The target is an acetyltransferase (GNAT) family protein from Phyllobacterium.

Target sequence: MLVRVATVSDTERACIVLRRSILELCIADHEGDQSALAQWLANKTVENVHAWIESADQKVLVAERAGEILGVGSASAKGEILLNYVSPDARFQGVSLELMQYLEVYVGAQGNKKSFLSSTQTAHRFYLAHGYEDSGDPELWAGMSAQPMVKWLK

Starting binder sequence: SNLVLTDDERELLRQFMRFLNKLIATAPASGLYGGVEAYLREAMKDPKASERVKKFYEEFIEELKKVPEEQRREWLKAMMLKFWGMLQQ

This is the structural model for those sequences.
């Protein structure tokens, strides 16, 4: 498995990974509700993924193996983890952990002392297990969970 | 699309979502449009609100106005889910 900076040639396959991950692996959050799925997936488009990959305001990484994208991650220069999605076909191989660690290196290299994020219900235990702690009260947004979390780097 | 959000834009969106959450929980259907309009017109005064943010607020107000009063609560919940998805990993 190789973690690298995404390029625009990754756009379509990265978009498929994002959409499949949400649909198939985030069931604790959306529970199969078609309206919640439609709204969560609304900005996970080829056009938007292309824009994220080209943006100077964030770093988009892919985890790949043999030409397949196993996961997609991103972080802002100000220290927010924006994406960490694993392919349903690549579960339990340390993909999310590798992406998180590379993103934290980027965040630290930008001069930030913390890495922070807003966790889904699906991801909450993963972040707790890897050095993140709750940094505020969880919020429910029309039934969807948002748990603010922080990790002090180093 | 213009959906690469700056850090300031992410903060403004979170503030708006907190307001919407309270408004949807407490206001009658007849108060939803006026509540959103009043909030967003005040939010346009924030120095962090760029011209594209102000244009988005104006468009949001106009789209909500087109929604029948009885459907505004569900429409706003759908927008909150969309915004939540924009802010999540």
């Amino acid at each position: 498995m190789l973690v690298r900076v995404a390029t625009v040639s990754d756009t379509e396959r990265a978009c498929i990974v994002l959409r499949r991950s949400i649909l198939e692996l985030c069931i604790a959050d959306h529970e199969g509700d078609q309206s919640a799925l439609a709204q969560w997936l609304a900005n996970k488009t080829v056009e938007n993924v292309h824009a994220w990959i080209e943006s100077a305001d964030q770093k988009v990484l892919v985890a790949e193996r043999a030409g397949e994208i196993l996961g997609v991650g991103s972080a802002s220069a100000k220290g927010e983890i924006l994406l960490n999605y694993v392919s349903p076909d690549a579960r339990f191989q340390g993909v999310s952990l590798e992406l998180m660690q590379y993103l934290e290196v980027y965040v630290g290299a930008q001069g930030n002392k913390k890495s922070f994020l807003s966790s889904t219900q699906t991801a909450h235990r993963f972040y707790l297990a890897h050095g993140y702690e709750d940094s505020g009260d969880p919020e429910l947004w029309a039934g969807m969970s948002a748990q603010p979390m922080v990790k002090w780097l180093k | 699309s213009n959906l690469v959000l700056t850090d300031d834009e992410r903060e403004l969106l979170r503030q708006f979502m907190r307001f919407l959450n309270k408004l949807i929980a407490t206001a009658p259907a007849s108060g939803l449009y006026g509540g959103v309009e009043a909030y967003l017109r005040e939010a346009m005064k924030d120095p962090k609100a760029s011209e594209r943010v102000k244009k988005f607020y104006e468009e949001f107000i106009e789209e909500l106005k087109k929604v029948p009063e009885e459907q505004r609560r569900e429409w706003l919940k759908a927008m909150m889910l969309k915004f939540w998805g924009m802010l999540q990993q």

All structures and binding outcomes here are computed predictions, with nothing measured.

## Candidate 1: positions 18 and 88

In silico, editing binder Arg18 to Lys and Gln88 to Phe lowers affinity relative to the parent sequence, initially the starting binder. In helix 1, Lys18 stays against target Trp141 but loses arginine's salt bridge to target Glu139. In the C-terminal tail, Phe88 cannot make glutamine's hydrogen bond to target Ser118 and only grazes its surroundings. Binder Asp7 also loses its hydrogen bond to target Ser76. Any of these losses could contribute.

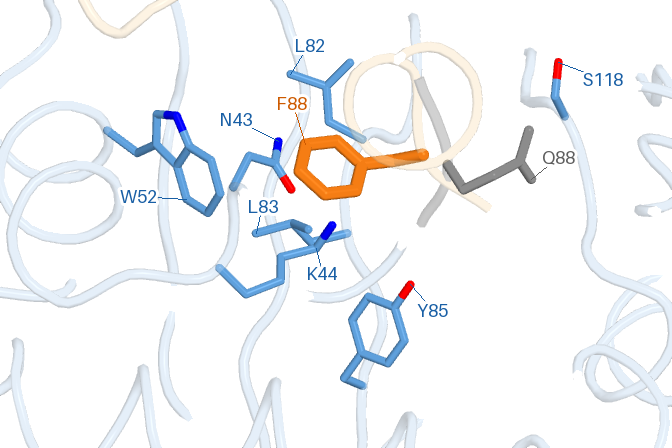
Binder Gln88 to Phe near target Lys44, Tyr85 and Ser118, with the old side chain gray, the new one orange and target residues blue. In every panel, a dashed line is a polar contact in that particular model; only those that persist from model to model count as bonds in the text.

## Candidate 2: positions 21 and 84

The edits are Asn21 to Trp and Trp84 to Thr, and the predicted hold on the target is far looser. No reliable pose emerges. In the parent sequence, Asn21 in helix 1 hydrogen-bonds to the target's Leu140 backbone, while Trp84 in helix 4 nestles among target Trp40, Thr120, Trp141, Met144 and Ser145. Threonine is probably too small for that space, and tryptophan may crowd position 21.

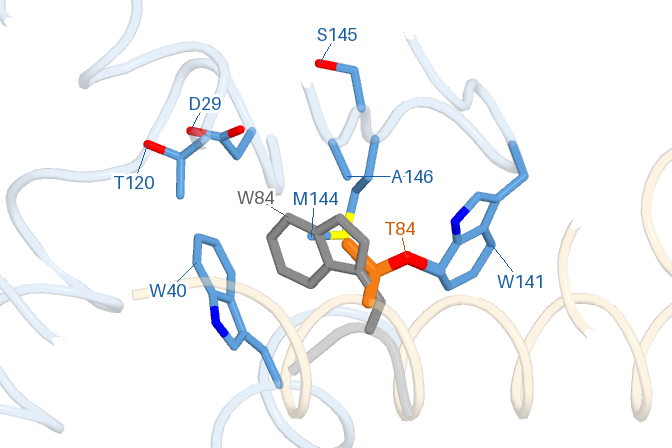
Binder Trp84 to Thr among target Trp40, Trp141 and Met144.

## Candidate 3: positions 3 and 87

With Leu3 to Ile and Leu87 to Pro, the modelled bond with the target is much weaker than the parent sequence's. The binder's placement becomes uncertain. Leu3, in the N-terminal loop, had rested on target Asn48, and Leu87 had only brushed target Glu80. Proline cannot donate a backbone hydrogen bond, so it may distort the end of helix 4.

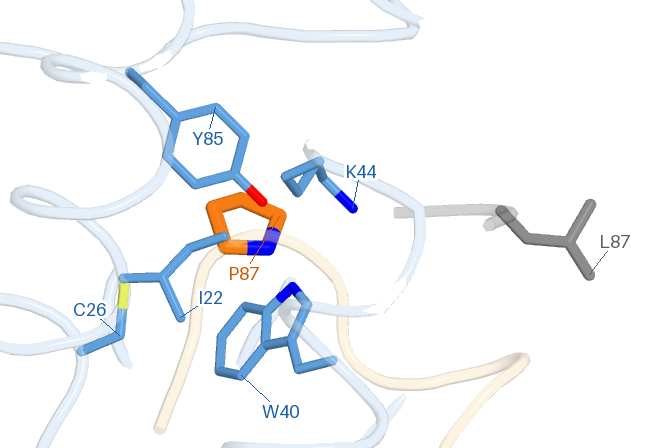
Binder Leu87 to Pro, overlaid on the parent sequence's pose, near target Trp40, Lys44 and Tyr85.

## Candidate 4: positions 4 and 81

In silico, the variant with Val4 to Glu and Leu81 to Glu falls far below the parent sequence in affinity. It has no dependable pose. Val4, in the N-terminal loop, had contacted target Ala51, Trp52 and Ser55, and Leu81, in helix 4, target Gln39, Ala142 and Met144. Both patches are largely nonpolar, so burying a charge at either is probably costly.

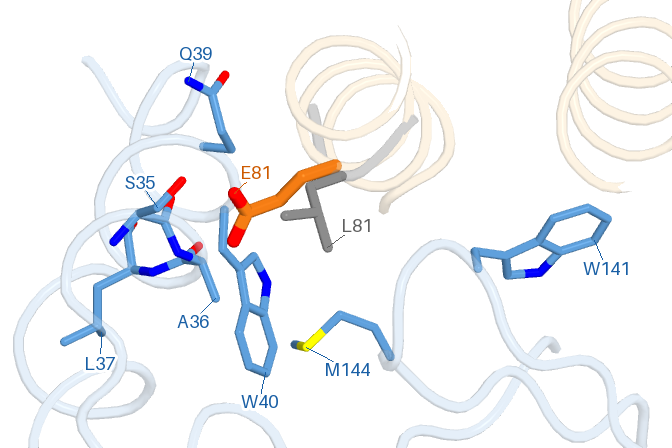
Binder Leu81 to Glu, overlaid on the parent sequence's pose, near target Ala36, Gln39 and Met144.

## Candidate 5: positions 1 and 80

Changing Ser1 to Gln and Met80 to Ile gives a looser predicted hold. Gln1 skims target Asn48, where serine had no consistent partner, and binder Leu3 loses its contact there. In helix 4, Ile80 keeps methionine's contact with target Trp141 and adds Ala142. These small shifts do not clearly explain the decline.

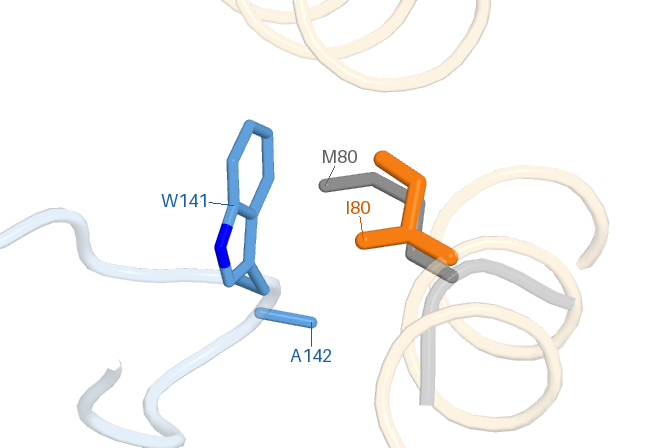
Binder Met80 to Ile beside target Trp141 and Ala142.

## Candidate 6: positions 10 and 88

With Arg10 to His and Gln88 to Met, the computed bond is much weaker than in the parent sequence. In helix 1, His10 replaces a salt bridge to target Glu80 with a hydrogen bond and no longer reaches target Leu82. Met88 lies against target Ser118, Trp141 and Ala146 but gives up the Ser118 hydrogen bond. Binder Trp84 and Gln89 gain contacts with target Asp29 and Thr120 respectively, apparently too little to offset the polar losses.

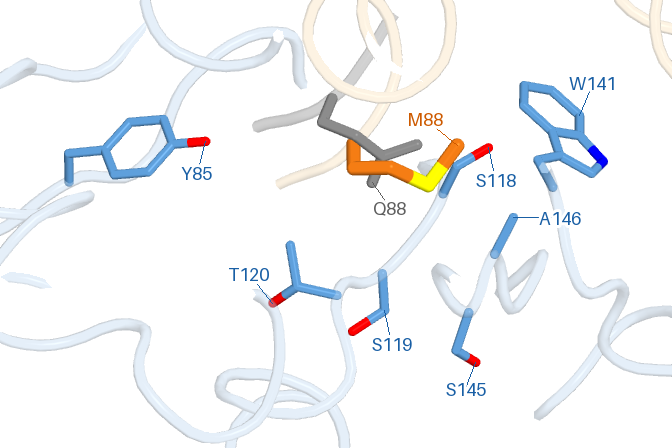
Binder Gln88 to Met near target Ser118, Trp141 and Ala146.

## Candidate 7: positions 82 and 84

In silico, Lys82 to Met with Trp84 to Tyr leaves affinity about level with the parent sequence, which stays in place. In helix 4, Met82 makes only glancing contact with target Gln39 and Ala42, where lysine packed. Tyr84 loses target Thr120 but keeps the other packing and the hydrogen bond to the Ser145 backbone, and adds a hydrogen bond to target Asp29. An aromatic with a polar tip seems a workable substitute.

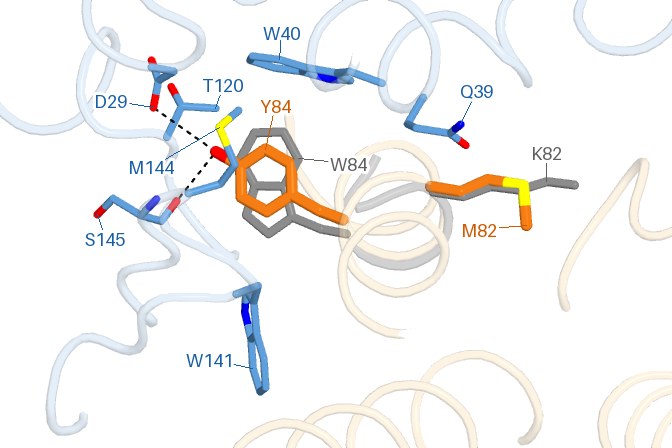
Binder Trp84 to Tyr and Lys82 to Met, with target Asp29, Gln39, Trp40 and Trp141.

## Candidate 8: positions 3, 7 and 80

The edits are Leu3 to Tyr, Asp7 to Glu and Met80 to Arg, and the predicted hold is far looser. No trustworthy pose remains. Asp7, in helix 1, had hydrogen-bonded to target Ser76 and touched Lys78, close to the like-charged Glu80. A longer acid might spoil that fit, though added bulk by target Asn48 or a charge beside target Trp141 could also be responsible.

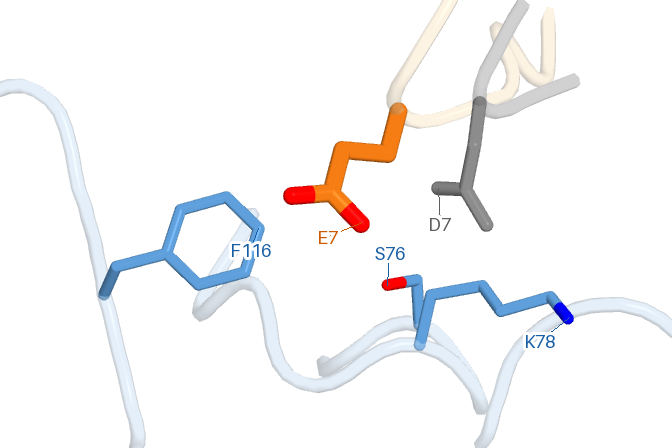
Binder Asp7 to Glu near target Ser76, Lys78 and Phe116.

## Candidate 9: positions 10 and 82

With Arg10 to Tyr and Lys82 to Arg, the modelled bond is much weaker than the parent sequence's. The complex has no settled arrangement. Tyrosine cannot form the salt bridge to target Glu80, whereas arginine preserves the long, positive side chain that lay against target Gln39 and Ala42. That makes position 10 the likelier cause.

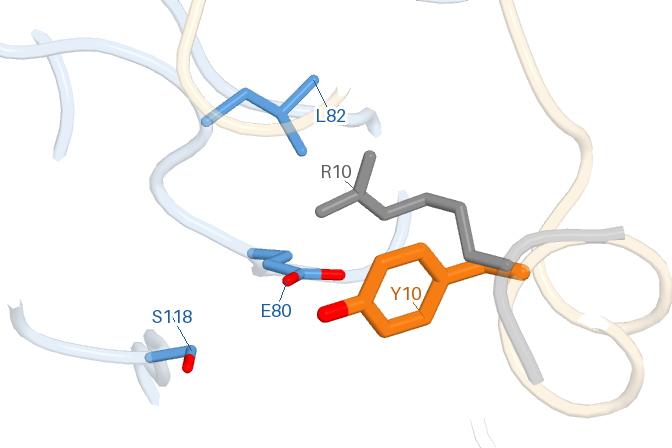
Binder Arg10 to Tyr, overlaid on the parent sequence's pose, near target Glu80, Leu82 and Ser118.

## Candidate 10: positions 84 and 88

In silico, affinity declines from the parent sequence when Trp84 goes to Phe and Gln88 to Phe. Phe84 still meets target Trp40, Trp141 and Met144 but loses Thr120 and Ser145, including the backbone hydrogen bond. Phe88 contacts target Ser118, Trp141 and Ala146 without hydrogen bonding. Beside the Tyr84 result, this suggests that the groove rewards polar groups as well as rings.

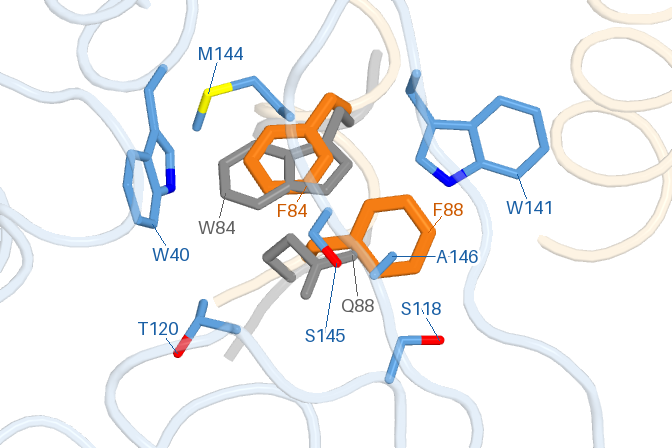
Binder Trp84 to Phe and Gln88 to Phe, with target Trp40, Ser118, Trp141 and Ser145.

## Candidate 11: positions 1 and 86

Changing Ser1 to Thr and Met86 to Ile leaves the predicted hold about the same, and neither edit is kept. Thr1, like serine, finds no lasting partner. In helix 4, Ile86 rests on target Asn43 as methionine did, so this contact seems to accept either hydrophobic shape.

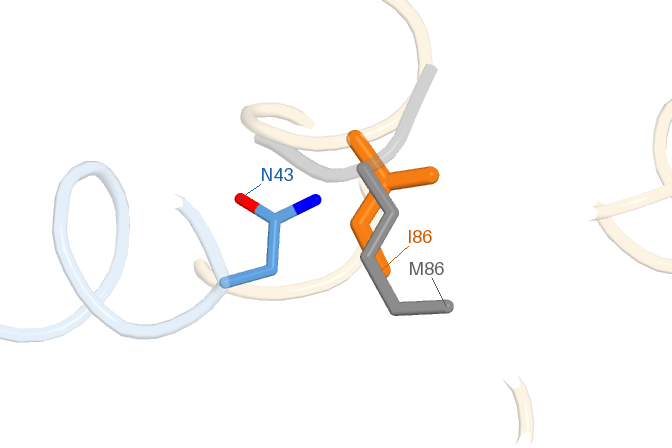
Binder Met86 to Ile beside target Asn43.

## Candidate 12: positions 80 and 89

With Met80 to Leu and Gln89 to Val, the computed bond is stronger than in the parent sequence. Leu80 sits more lightly on target Trp141 than methionine did. Val89, the binder's last residue, keeps target Leu82 and Leu83 but loses Tyr127 and a backbone hydrogen bond to Tyr85. Binder Gln88 also stops packing against target Ser118. The contacts do not explain the gain, though valine plausibly suits the leucines better. Both edits enter the parent sequence.

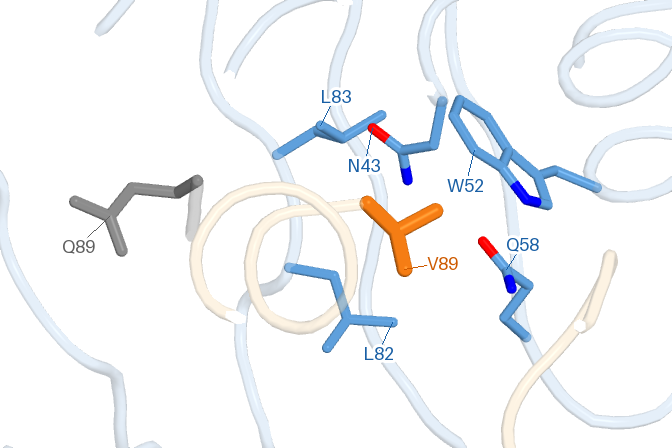
Binder Gln89 to Val, with the old binder overlaid on the new pose, near target Leu82 and Leu83.

## Candidate 13: positions 52, 81 and 82

In silico, Arg52 to Gln, Leu81 to Ile and Lys82 to Arg together improve affinity over the parent sequence. Position 52, in helix 3, has no regular target contact before or after. Ile81 keeps leucine's contacts with target Ala36, Gln39, Ala142 and Met144, and Arg82 keeps lysine's with target Gln39 and Ala42. Binder Trp84 gains target Asp29, while the N-terminal loop loses some packing. Helix 4 may seat slightly better, but no single edit can be credited. All three carry forward.

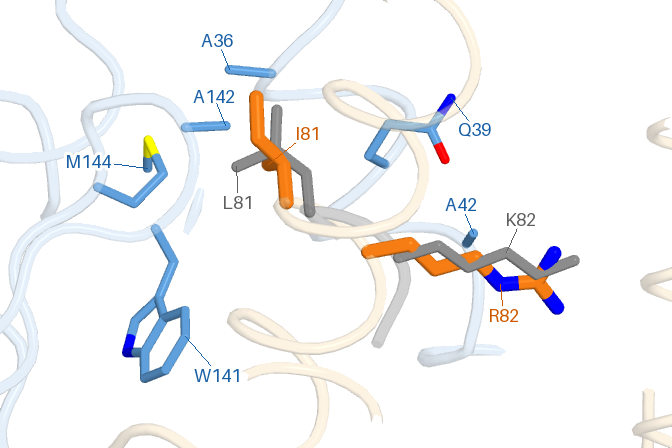
Binder Leu81 to Ile and Lys82 to Arg, with target Ala36, Gln39, Ala42 and Met144.

## Candidate 14: positions 82 and 89

The edits are Arg82 to Lys and Val89 to Gln, and the predicted hold is looser. Lys82 touches the same target residues as arginine. In the current parent sequence, Val89 tucks among target Ile81, Leu82, Leu83, Leu117 and Tyr127, with backbone hydrogen bonds to the Ser118 and Thr120 backbones. Gln89 retains only Leu83, and binder Trp84 loses target Asp29. This points toward a small hydrophobic terminus, although the edits are not separated.

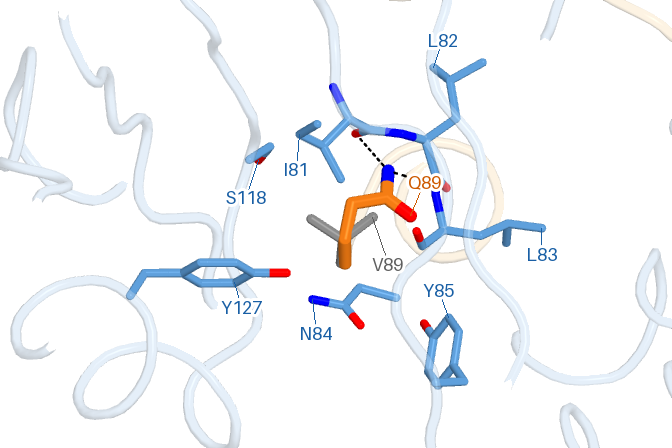
Binder Val89 to Gln near target Ile81, Leu82, Leu83 and Tyr127.

## Candidate 15: positions 79, 85 and 86

With Met79 to Phe, Gly85 to Ala and Met86 to Gln, all in helix 4, the modelled bond is much weaker than the parent sequence's. Phe79 loses methionine's faint contact with target Gln39, and Gln86 only brushes target Asn43. Ala85 meets target Trp40 but lacks glycine's backbone hydrogen bond to target Lys44. Even a methyl group may prevent close approach here. Binder Val4 regains target Ser55, evidently without compensating.

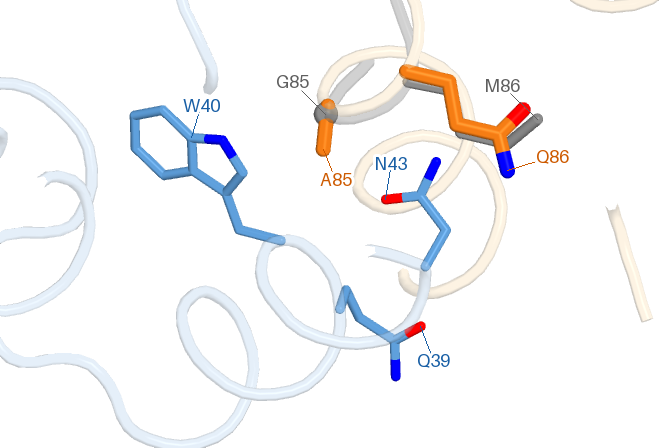
Binder Gly85 to Ala and Met86 to Gln, with target Gln39, Trp40 and Asn43.

## Candidate 16: positions 81, 88 and 89

In silico, the variant with Ile81 to Glu, Gln88 to Phe and Val89 to Gln drops far below the parent sequence in affinity. Its pose is unresolved. The edits bring a charge to the patch around target Met144, remove the side chain that hydrogen-bonds to target Ser118, and make the terminus polar beside target Leu82 and Leu83. Each could contribute.

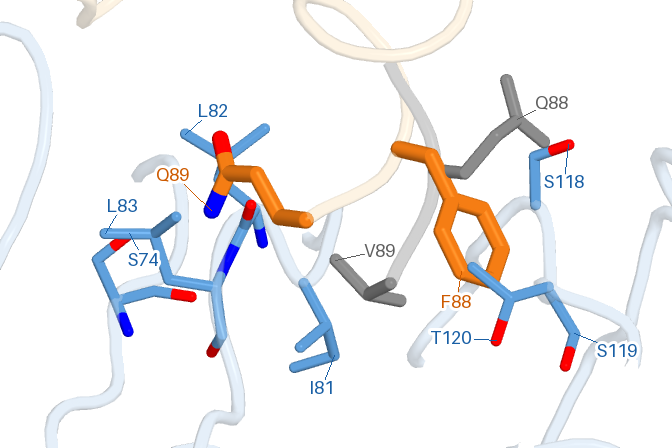
Binder Val89 to Gln and Gln88 to Phe, overlaid on the parent sequence's pose, near target Leu82, Leu83 and Ser118.

## Candidate 17: positions 1, 81 and 82

Changing Ser1 to Gln, Ile81 to Gln and Arg82 to Lys makes the predicted hold far looser. No convincing pose forms. Ser1 had only skimmed target Asn48, and lysine at 82 has supported a pose before. Suspicion therefore falls on Gln81, suggesting that even a neutral polar group fits poorly among target Ala36, Ala142 and Met144.

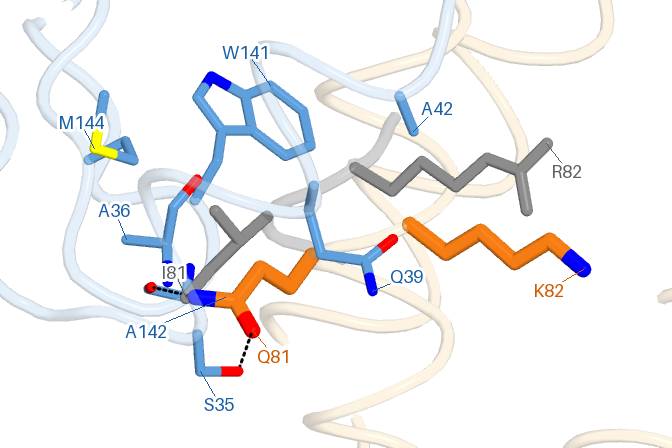
Binder Ile81 to Gln and Arg82 to Lys, with target Ala36, Gln39, Ala42 and Met144.

## Candidate 18: positions 2, 10 and 82

With Asn2 to Tyr, Arg10 to Asn and Arg82 to Asn, the computed bond is much weaker than in the parent sequence. The binder cannot be placed reliably. Asn2, in the N-terminal loop, had lightly touched target Glu47, Asn48 and Ala51. The new asparagines are short and neutral, probably forfeiting the salt bridge to target Glu80 and the reach to target Gln39 and Ala42.

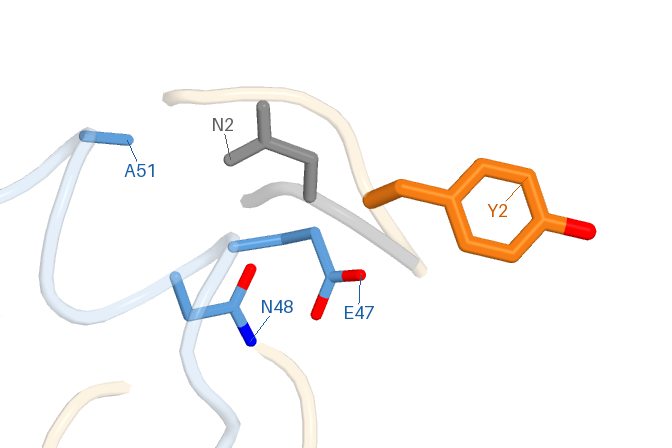
Binder Asn2 to Tyr near target Glu47, Asn48 and Ala51.

## The final design and what the target wants

The best design is candidate 13, with a confidently modelled interface and far stronger predicted binding than the start. It carries Arg52 to Gln, Met80 to Leu, Leu81 to Ile, Lys82 to Arg and Gln89 to Val.

Final binder sequence: SNLVLTDDERELLRQFMRFLNKLIATAPASGLYGGVEAYLREAMKDPKASEQVKKFYEEFIEELKKVPEEQRREWLKAMLIRFWGMLQV

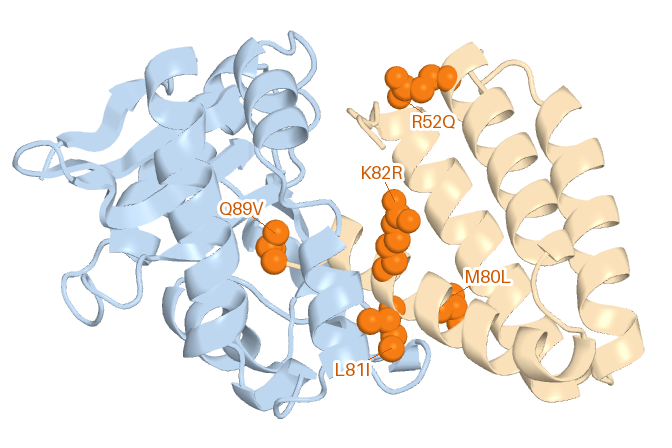
The whole final complex, with the target pale blue, the binder pale orange and side chains that differ from the start as orange spheres.

Every candidate combines edits, so preferences at single positions are inferences. In binder helix 4, the predictions favor a branched hydrophobic residue at 81 against target Ala36 and Met144, and a long side chain such as arginine at 82. Position 84 suits a hydrogen-bonding aromatic, tryptophan or possibly tyrosine, among target Trp40, Trp141 and Met144. Glycine appears to suit 85, and methionine or isoleucine 86. In the tail, they favor Gln88 for its hydrogen bond to target Ser118, and Val89 against the target's hydrophobic strand residues.

In helix 1, the predictions favor keeping Arg10, which joins Arg14 in pairing with target Glu80. Binder Asp7 and Asn21 add hydrogen bonds, Met17 and Arg18 cover target Trp141, and Val4 in the preceding loop rests on target Trp52.

The edits to avoid, on these predictions, are polar or charged residues at binder position 81, a small residue at 84, added bulk at 85, proline at 87, a nonpolar residue at 88 and loss of the positive charge at 10.